# Mutating a minibinder against a DUF86 domain-containing protein

The target is a DUF86 domain-containing protein from candidate division MSBL1, possibly a single domain of the full protein. The site considered here is a helical surface formed by stretches near the two ends of its chain.

Target sequence: MDQERIDRYLEKLLRVRERSGNLEEWLAEGSEPLLTNTERRLATYKAFQEVVEAITDVCAMFAADNEMGVGDDYENLDKAAGRLYDEKIKRGLETANGLRNRIVHEYNKFENRRALENMKGLLKTIKMFEKEARGWIRSR

Starting binder, 65 residues: MSFSDLSEDEKDEIFFDLAVIYLEARRKGLSLKEFYEASAAELGPKNPNFEEYFDEFLKDYAPPI

In silico complex, binder last:
Amino acid sequence: MDQERIDRYLEKLLRVRERSGNLEEWLAEGSEPLLTNTERRLATYKAFQEVVEAITDVCAMFAADNEMGVGDDYENLDKAAGRLYDEKIKRGLETANGLRNRIVHEYNKFENRRALENMKGLLKTIKMFEKEARGWIRSR
Amino acid sequence: MSFSDLSEDEKDEIFFDLAVIYLEARRKGLSLKEFYEASAAELGPKNPNFEEYFDEFLKDYAPPI
Repeated sequence: MDQERIDRYLEKLLRVRERSGNLEEWLAEGSEPLLTNTERRLATYKAFQEVVEAITDVCAMFAADNEMGVGDDYENLDKAAGRLYDEKIKRGLETANGLRNRIVHEYNKFENRRALENMKGLLKTIKMFEKEARGWIRSR
Repeated sequence: MSFSDLSEDEKDEIFFDLAVIYLEARRKGLSLKEFYEASAAELGPKNPNFEEYFDEFLKDYAPPI
């Protein structure tokens, strides 16, 4: 794998680290403060979207670089499991991708509370992905 | 503290601190010397063995020259 490709992986993982830091800060007090602060709530949704897209981009790059074929986001998560990241967090990553899709395509005030609470519960999974993918790149 | 004495978490932290500076250096077209100088300025005061950590980053991140 050439240096330019390694740089692209690192850029995606840096995005995950930066945006998950934003999420951690904005979700620190749970969903309640964000239900009445539309500006910060929308920023939180955007940061989450960016995290998930960076994760699925890395999985797609992994699938391509290992000649496994590039599919949709769920297919690429599956192809990367057990190699780029530990299989045990795969369901959490699938949940994150499903939540991102719902945020992008649907909007509902009742859904906002549940979405934000689910998002907070996924932060550990997101951090584990970043650490494991970083370890994979380092071993290359 | 020698690089080999660091925990895996400490190694990962140094790796990402260097990776942030490295990607910026790449965007600016900086030389390896300029990358080293920027890294030493930012990370050196907190890391007495910084030069060893920098050398390990180059080995682990980039293929041998």

All structures and effects described here come from computation, not from experiment. Each mutant is made from the working design, the best binder so far, and compared with it. The starting binder has no reliably modelled position on the target.

## I65→H

I65→H, in the binder's terminal loop, is predicted to disfavor binding. Neither version docks convincingly, so contacts cannot explain the difference, and the mutation is dropped.

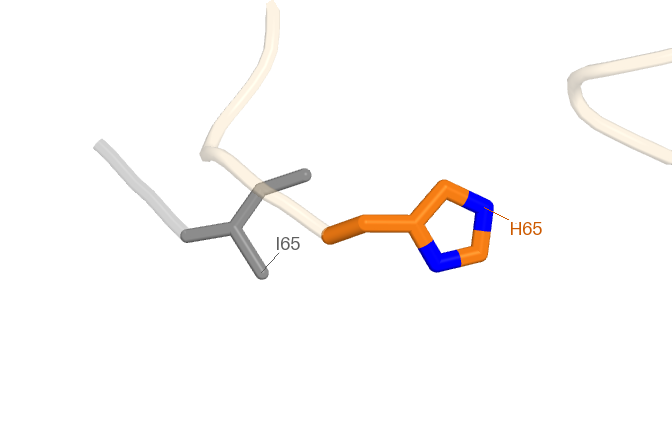
I65→H, with the old binder laid onto the new pose and no target residue close enough to draw; close-ups show old side chains in gray, new ones in orange and target residues in blue. Dashes in these pictures mark polar contacts in a single prediction; only those that persist from model to model count as bonds in the text.

## L23→Y and D60→E

With L23→Y in helix 1 and D60→E in helix 3, the modelled binding is probably looser. One adds an aromatic ring and the other lengthens an acid, but without a dependable pose neither can be blamed. Both are set aside.

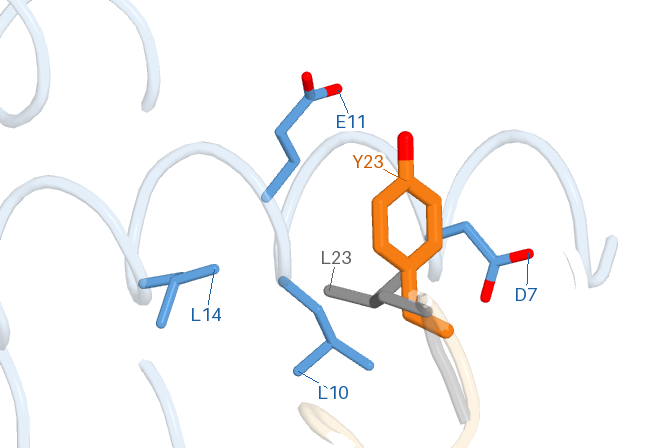
L23→Y with target D7, L10, E11 and L14.

## F15→V

F15→V, applied to helix 1, yields a looser predicted binder. Valine offers less nonpolar surface than phenylalanine, though the docking is too uncertain to show whether that matters. F15 stays.

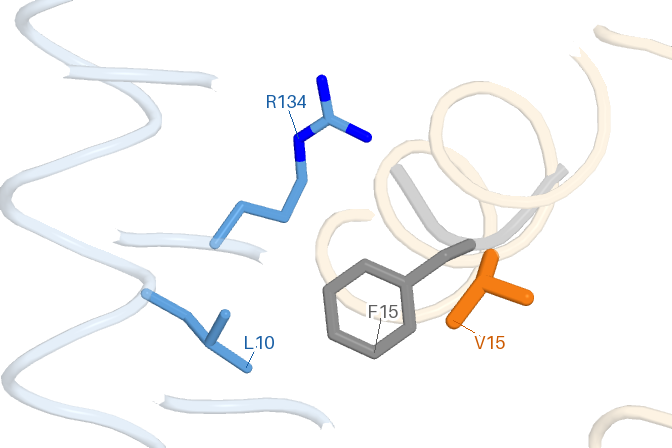
F15→V with target L10 and R134.

## D17→S

For D17→S, predicted binding is essentially unchanged. Helix 1 loses a negative charge, the placement remains unresolved, and the working design keeps its aspartate.

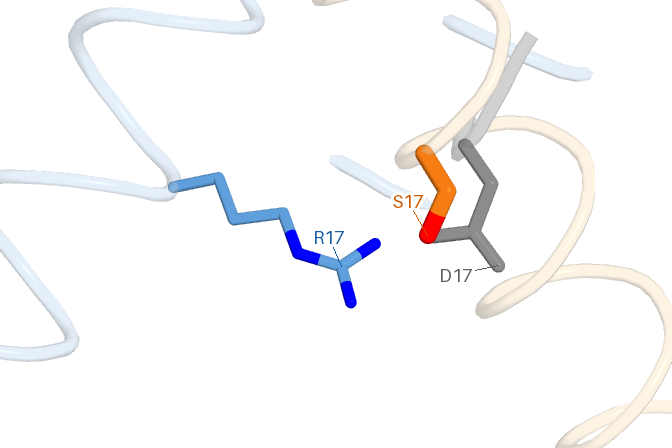
D17→S with target R17.

## F16→D and L23→R

In the modelled complex, the mutant with F16→D and L23→R binds less favorably. Two hydrophobic side chains on helix 1 become charged, but there are still no trustworthy contacts to interpret. The starting sequence remains the working design.

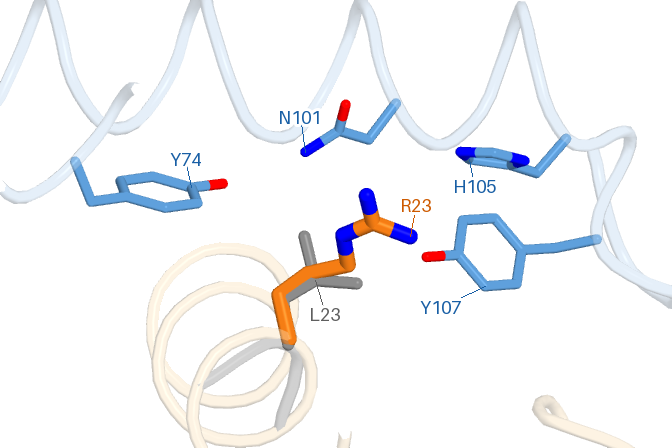
L23→R, with the old binder laid onto the new pose, and target Y74, N101, H105 and Y107.

## E13→D, L23→M and I65→H

Together, E13→D, L23→M and I65→H are predicted to favor binding, and a credible pose appears for the first time. On helix 1, binder D13 forms a salt bridge with target R134, while the flexible M23 lies against target D7 and E11. H65 finds no lasting partner.

Histidine alone was unfavorable, which points toward the helix 1 mutations, although their contributions cannot be separated. All three enter the working design.

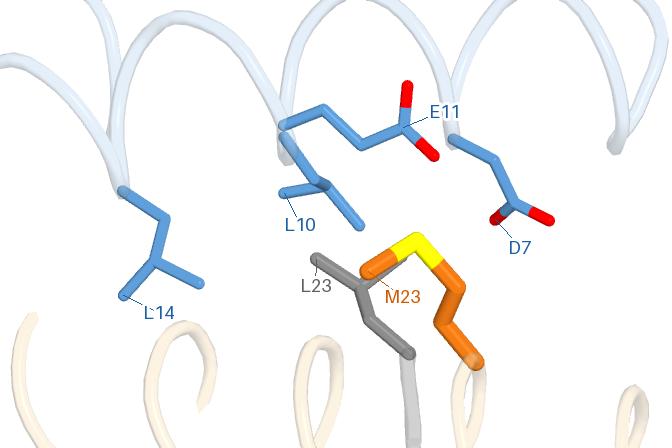
L23→M with target D7, L10, E11 and L14.

## F16→Q, M23→Q and R27→Y

The combination of F16→Q, M23→Q and R27→Y is probably far looser, and the model loses its defined pose. In the working design, F16 nestles among target L10, L13, L14, R17 and R134, a patch of leucines bordered by arginines whose long stems can also pack against a ring. M23 rests on target D7 and E11, and binder R27 pairs with that same glutamate.

Polar glutamine is probably a poor match for the leucines, and tyrosine cannot form the salt bridge. Any of these losses could contribute, and the mutant is discarded.

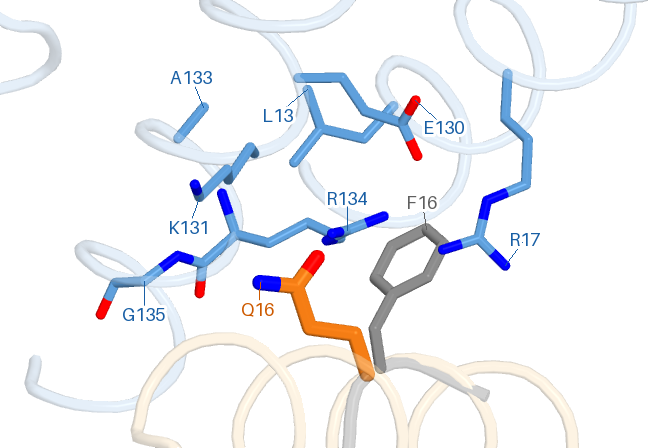
F16→Q, laid onto the earlier pose, with target L13, R17, E130, K131, A133, R134 and G135.

## E8→A, V20→P and R26→D

Applying E8→A, V20→P and R26→D yields a much looser predicted binder with no settled placement. Beforehand, binder E8 pairs with target R138, and binder R26 touches target Q3 and pairs with target D7. Alanine removes the first salt bridge, and aspartate would set like charges together at the second.

V20 only grazes target L14, but proline lacks a backbone amide hydrogen and may disrupt helix 1 itself. None of the three is kept.

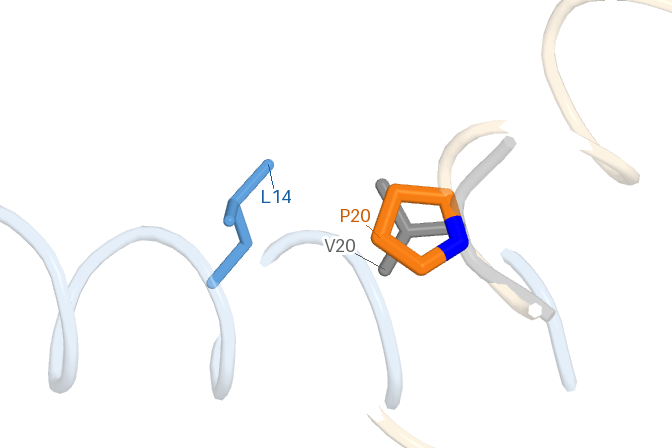
V20→P, laid onto the earlier pose, with target L14.

## Y61→W

With Y61→W in helix 3, predicted binding improves. The tyrosine merely brushes target R138, whereas tryptophan packs against target I6, I137 and R138. Its larger ring system appears to reach nonpolar surface that tyrosine leaves uncovered. This gain belongs to a single mutation, and W61 is carried forward.

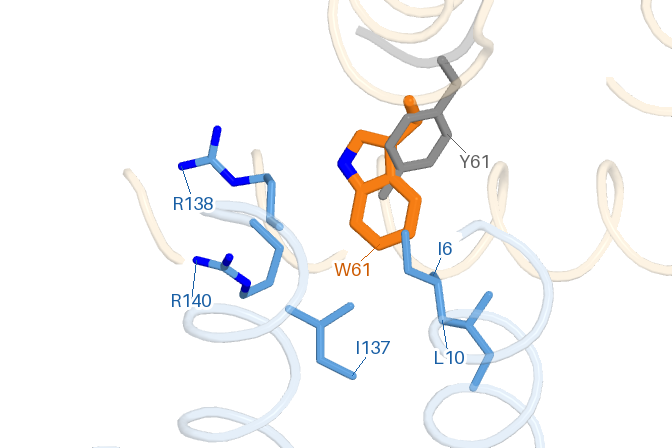
Y61→W with target I6, L10, I137, R138 and R140.

## D12→N, D17→Q and P63→E

In the computed complex, the mutant with D12→N, D17→Q and P63→E binds far less favorably and no longer docks reliably. In the working design, D12 lies against target R134, G135 and R138, forming a salt bridge with the last, and binder D17 pairs with target R17. P63, in the loop, has no persistent contact.

Neutralizing two acids that face arginines may be too costly, though an effect of replacing the proline cannot be excluded. The working design stands.

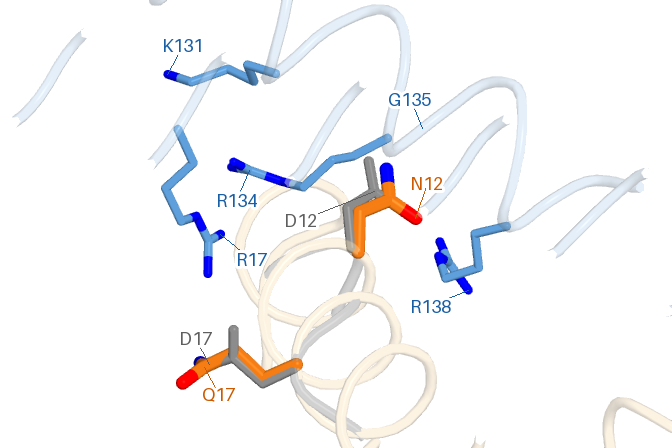
D12→N and D17→Q, laid onto the earlier pose, with target R17, K131, R134, G135 and R138.

## K11→Q

K11→Q, within the binding region of helix 1, has a neutral predicted influence. Lysine packs against target R138, while glutamine hydrogen-bonds to it. Binder F3 and D13 gain packing against target R138 and R134, respectively.

However, the salt bridges from binder E8 to target R138 and from binder D9 to target K131 disappear, as does the packing of D12 on target R138. Gains and losses seem to cancel, and K11 is retained.

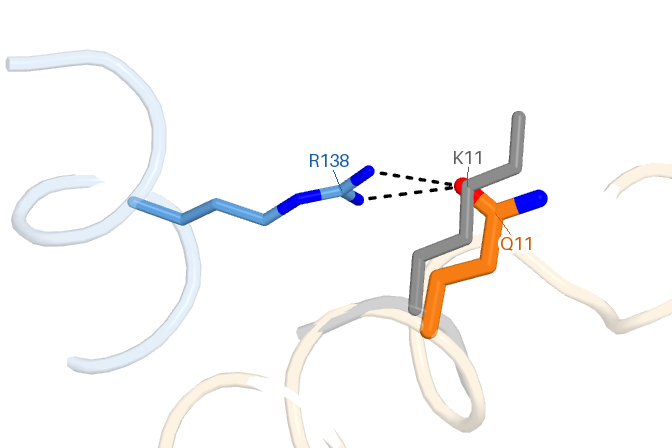
K11→Q with target R138.

## K33→E and D60→E

With K33→E and D60→E, the modelled binding is probably tighter. Position 33, in helix 2, makes no sustained target contact with either side chain. D60 makes none either, but glutamate, one methylene longer, packs against target R138 and forms a salt bridge with it. Binder D12 meanwhile stops packing on that arginine.

The added reach is a plausible explanation, although K33→E could act indirectly. D60→E was earlier part of an unfavorable pair, in a binder with no established pose. Both mutations are adopted.

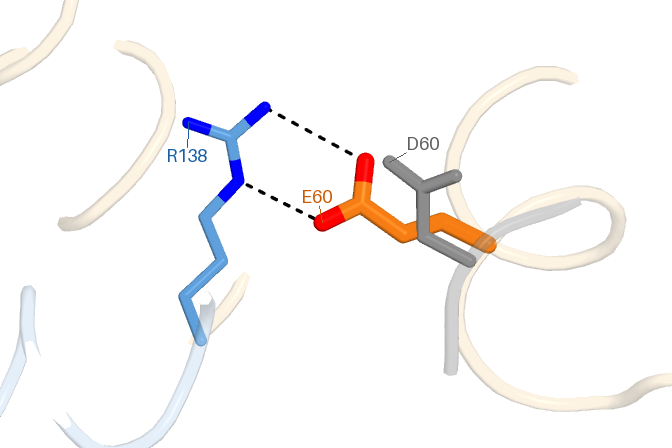
D60→E with target R138.

## F16→I and E60→K

F16→I with E60→K yields a far looser predicted binder whose placement becomes uncertain. Isoleucine is hydrophobic, but smaller and branched near the backbone, so it may not cover the leucine patch as F16 does. Lysine replaces the acid paired with target R138 with a charge that should repel it. Either could account for the loss, and both are rejected.

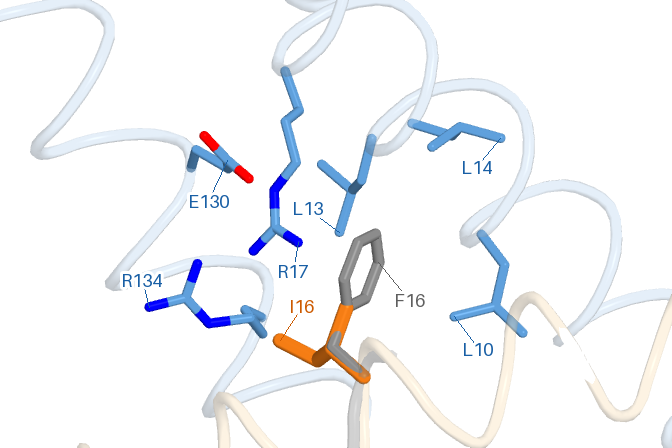
F16→I, laid onto the earlier pose, with target L10, L13, L14, R17, E130 and R134.

## E8→K and R27→M

For E8→K with R27→M, predicted binding is greatly weakened, and no dependable pose remains. The mutations remove salt bridges near opposite ends of helix 1, from binder E8 to target R138 and from binder R27 to target E11. Lysine reverses the charge, while methionine is long but neutral. The result suggests that charge matching matters at one or both positions, and the original residues stay.

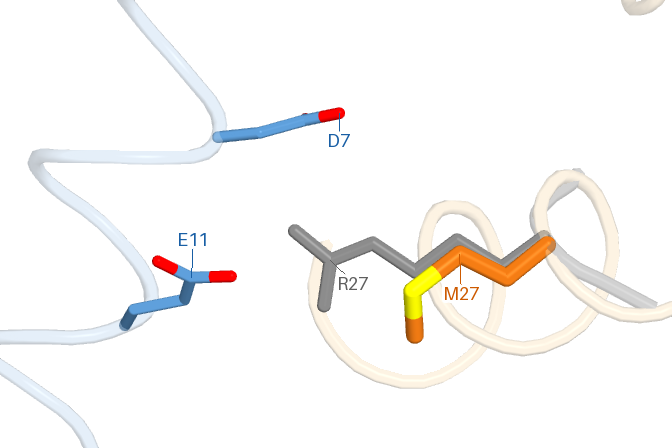
R27→M, laid onto the earlier pose, with target D7 and E11.

## D9→N, A19→P and W61→M

As modelled, the mutant with D9→N, A19→P and W61→M binds much less favorably and lacks a clear docking position. Asparagine gives up the salt bridge from binder D9 to target K131. Proline may distort helix 1 just where A19 meets target L10. Methionine is narrower than W61, which by now spans target I6, L10, I137 and R138. The costs cannot be apportioned, and the mutant is dropped.

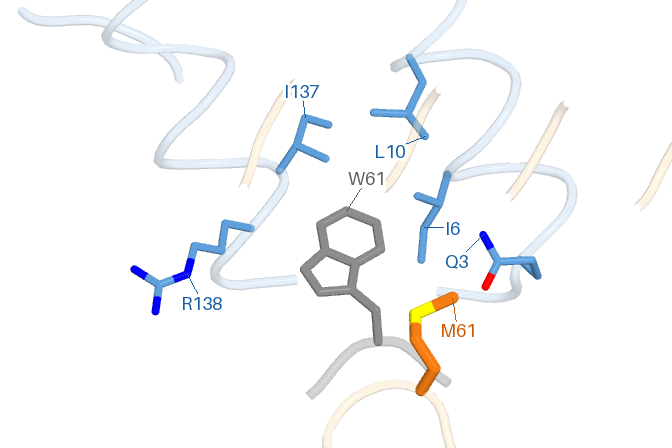
W61→M, laid onto the earlier pose, with target Q3, I6, L10, I137 and R138.

## D12→N

D12→N, within the binding region, is predicted to favor binding. Aspartate touches target G135 and forms a salt bridge with target R138. Asparagine keeps the glycine contact, adds packing on target R134 and hydrogen-bonds to R138. Elsewhere, binder D13 loses a salt bridge to target R17, and E60 loses its packing on target R138 but remains paired with it.

With binder E8 and E60 already engaging that arginine, a neutral amide may fit better than another acid. The earlier loss involving D12→N may therefore reflect D17→Q, P63→E or the absence of E60 at that stage. N12 is kept.

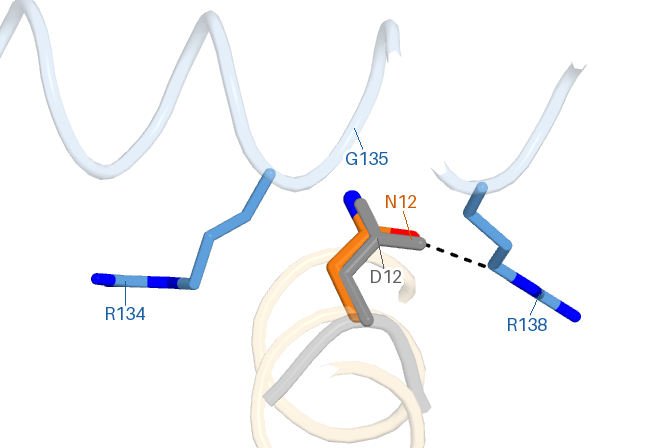
D12→N with target R134, G135 and R138.

## The resulting design

The best design overall carries D12→N, E13→D, L23→M, K33→E, D60→E, Y61→W and I65→H. It is predicted to bind far better than the start, through a confidently modelled interface.

Final sequence: MSFSDLSEDEKNDIFFDLAVIYMEARRKGLSLEEFYEASAAELGPKNPNFEEYFDEFLKEWAPPH

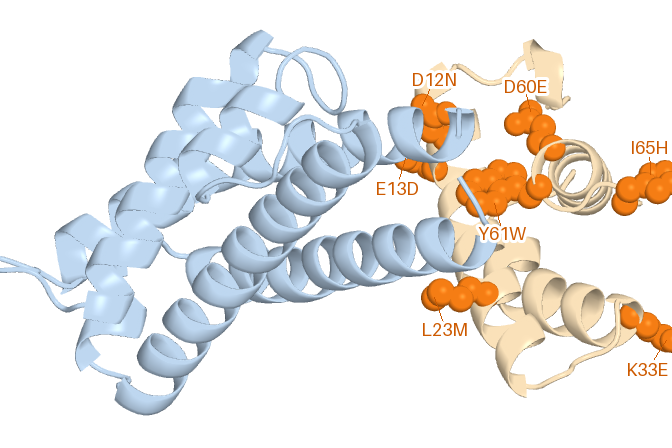
The final complex, with the target in pale blue, the binder in pale orange and side chains that differ from the start as orange spheres.

## What the target wants from a binder

The predictions favor a nonpolar center bordered by matched charges. Binder F16 covers the patch of target L10, L13 and L14, and W61 covers target I6, L10 and I137, so large aromatics appear to suit both positions. A19 adds a small contact with target L10, while F15 and K11 lie against target R138.

The basic edge calls for acids at binder positions 8, 9, 13, 17 and 60, which face target R138, K131, R134, R17 and R138, respectively. Position 60 seems to need the reach of glutamate, and position 12 does better with neutral asparagine in this setting. At the acidic edge, binder R26 and R27 pair with target D7 and E11, with M23 packed alongside.

The predictions discourage prolines within helix 1, smaller or polar replacements for the central aromatics, and reversal of the paired charges. These warnings come largely from combined mutations, so they are less certain for any one position than the preferences for W61 and N12.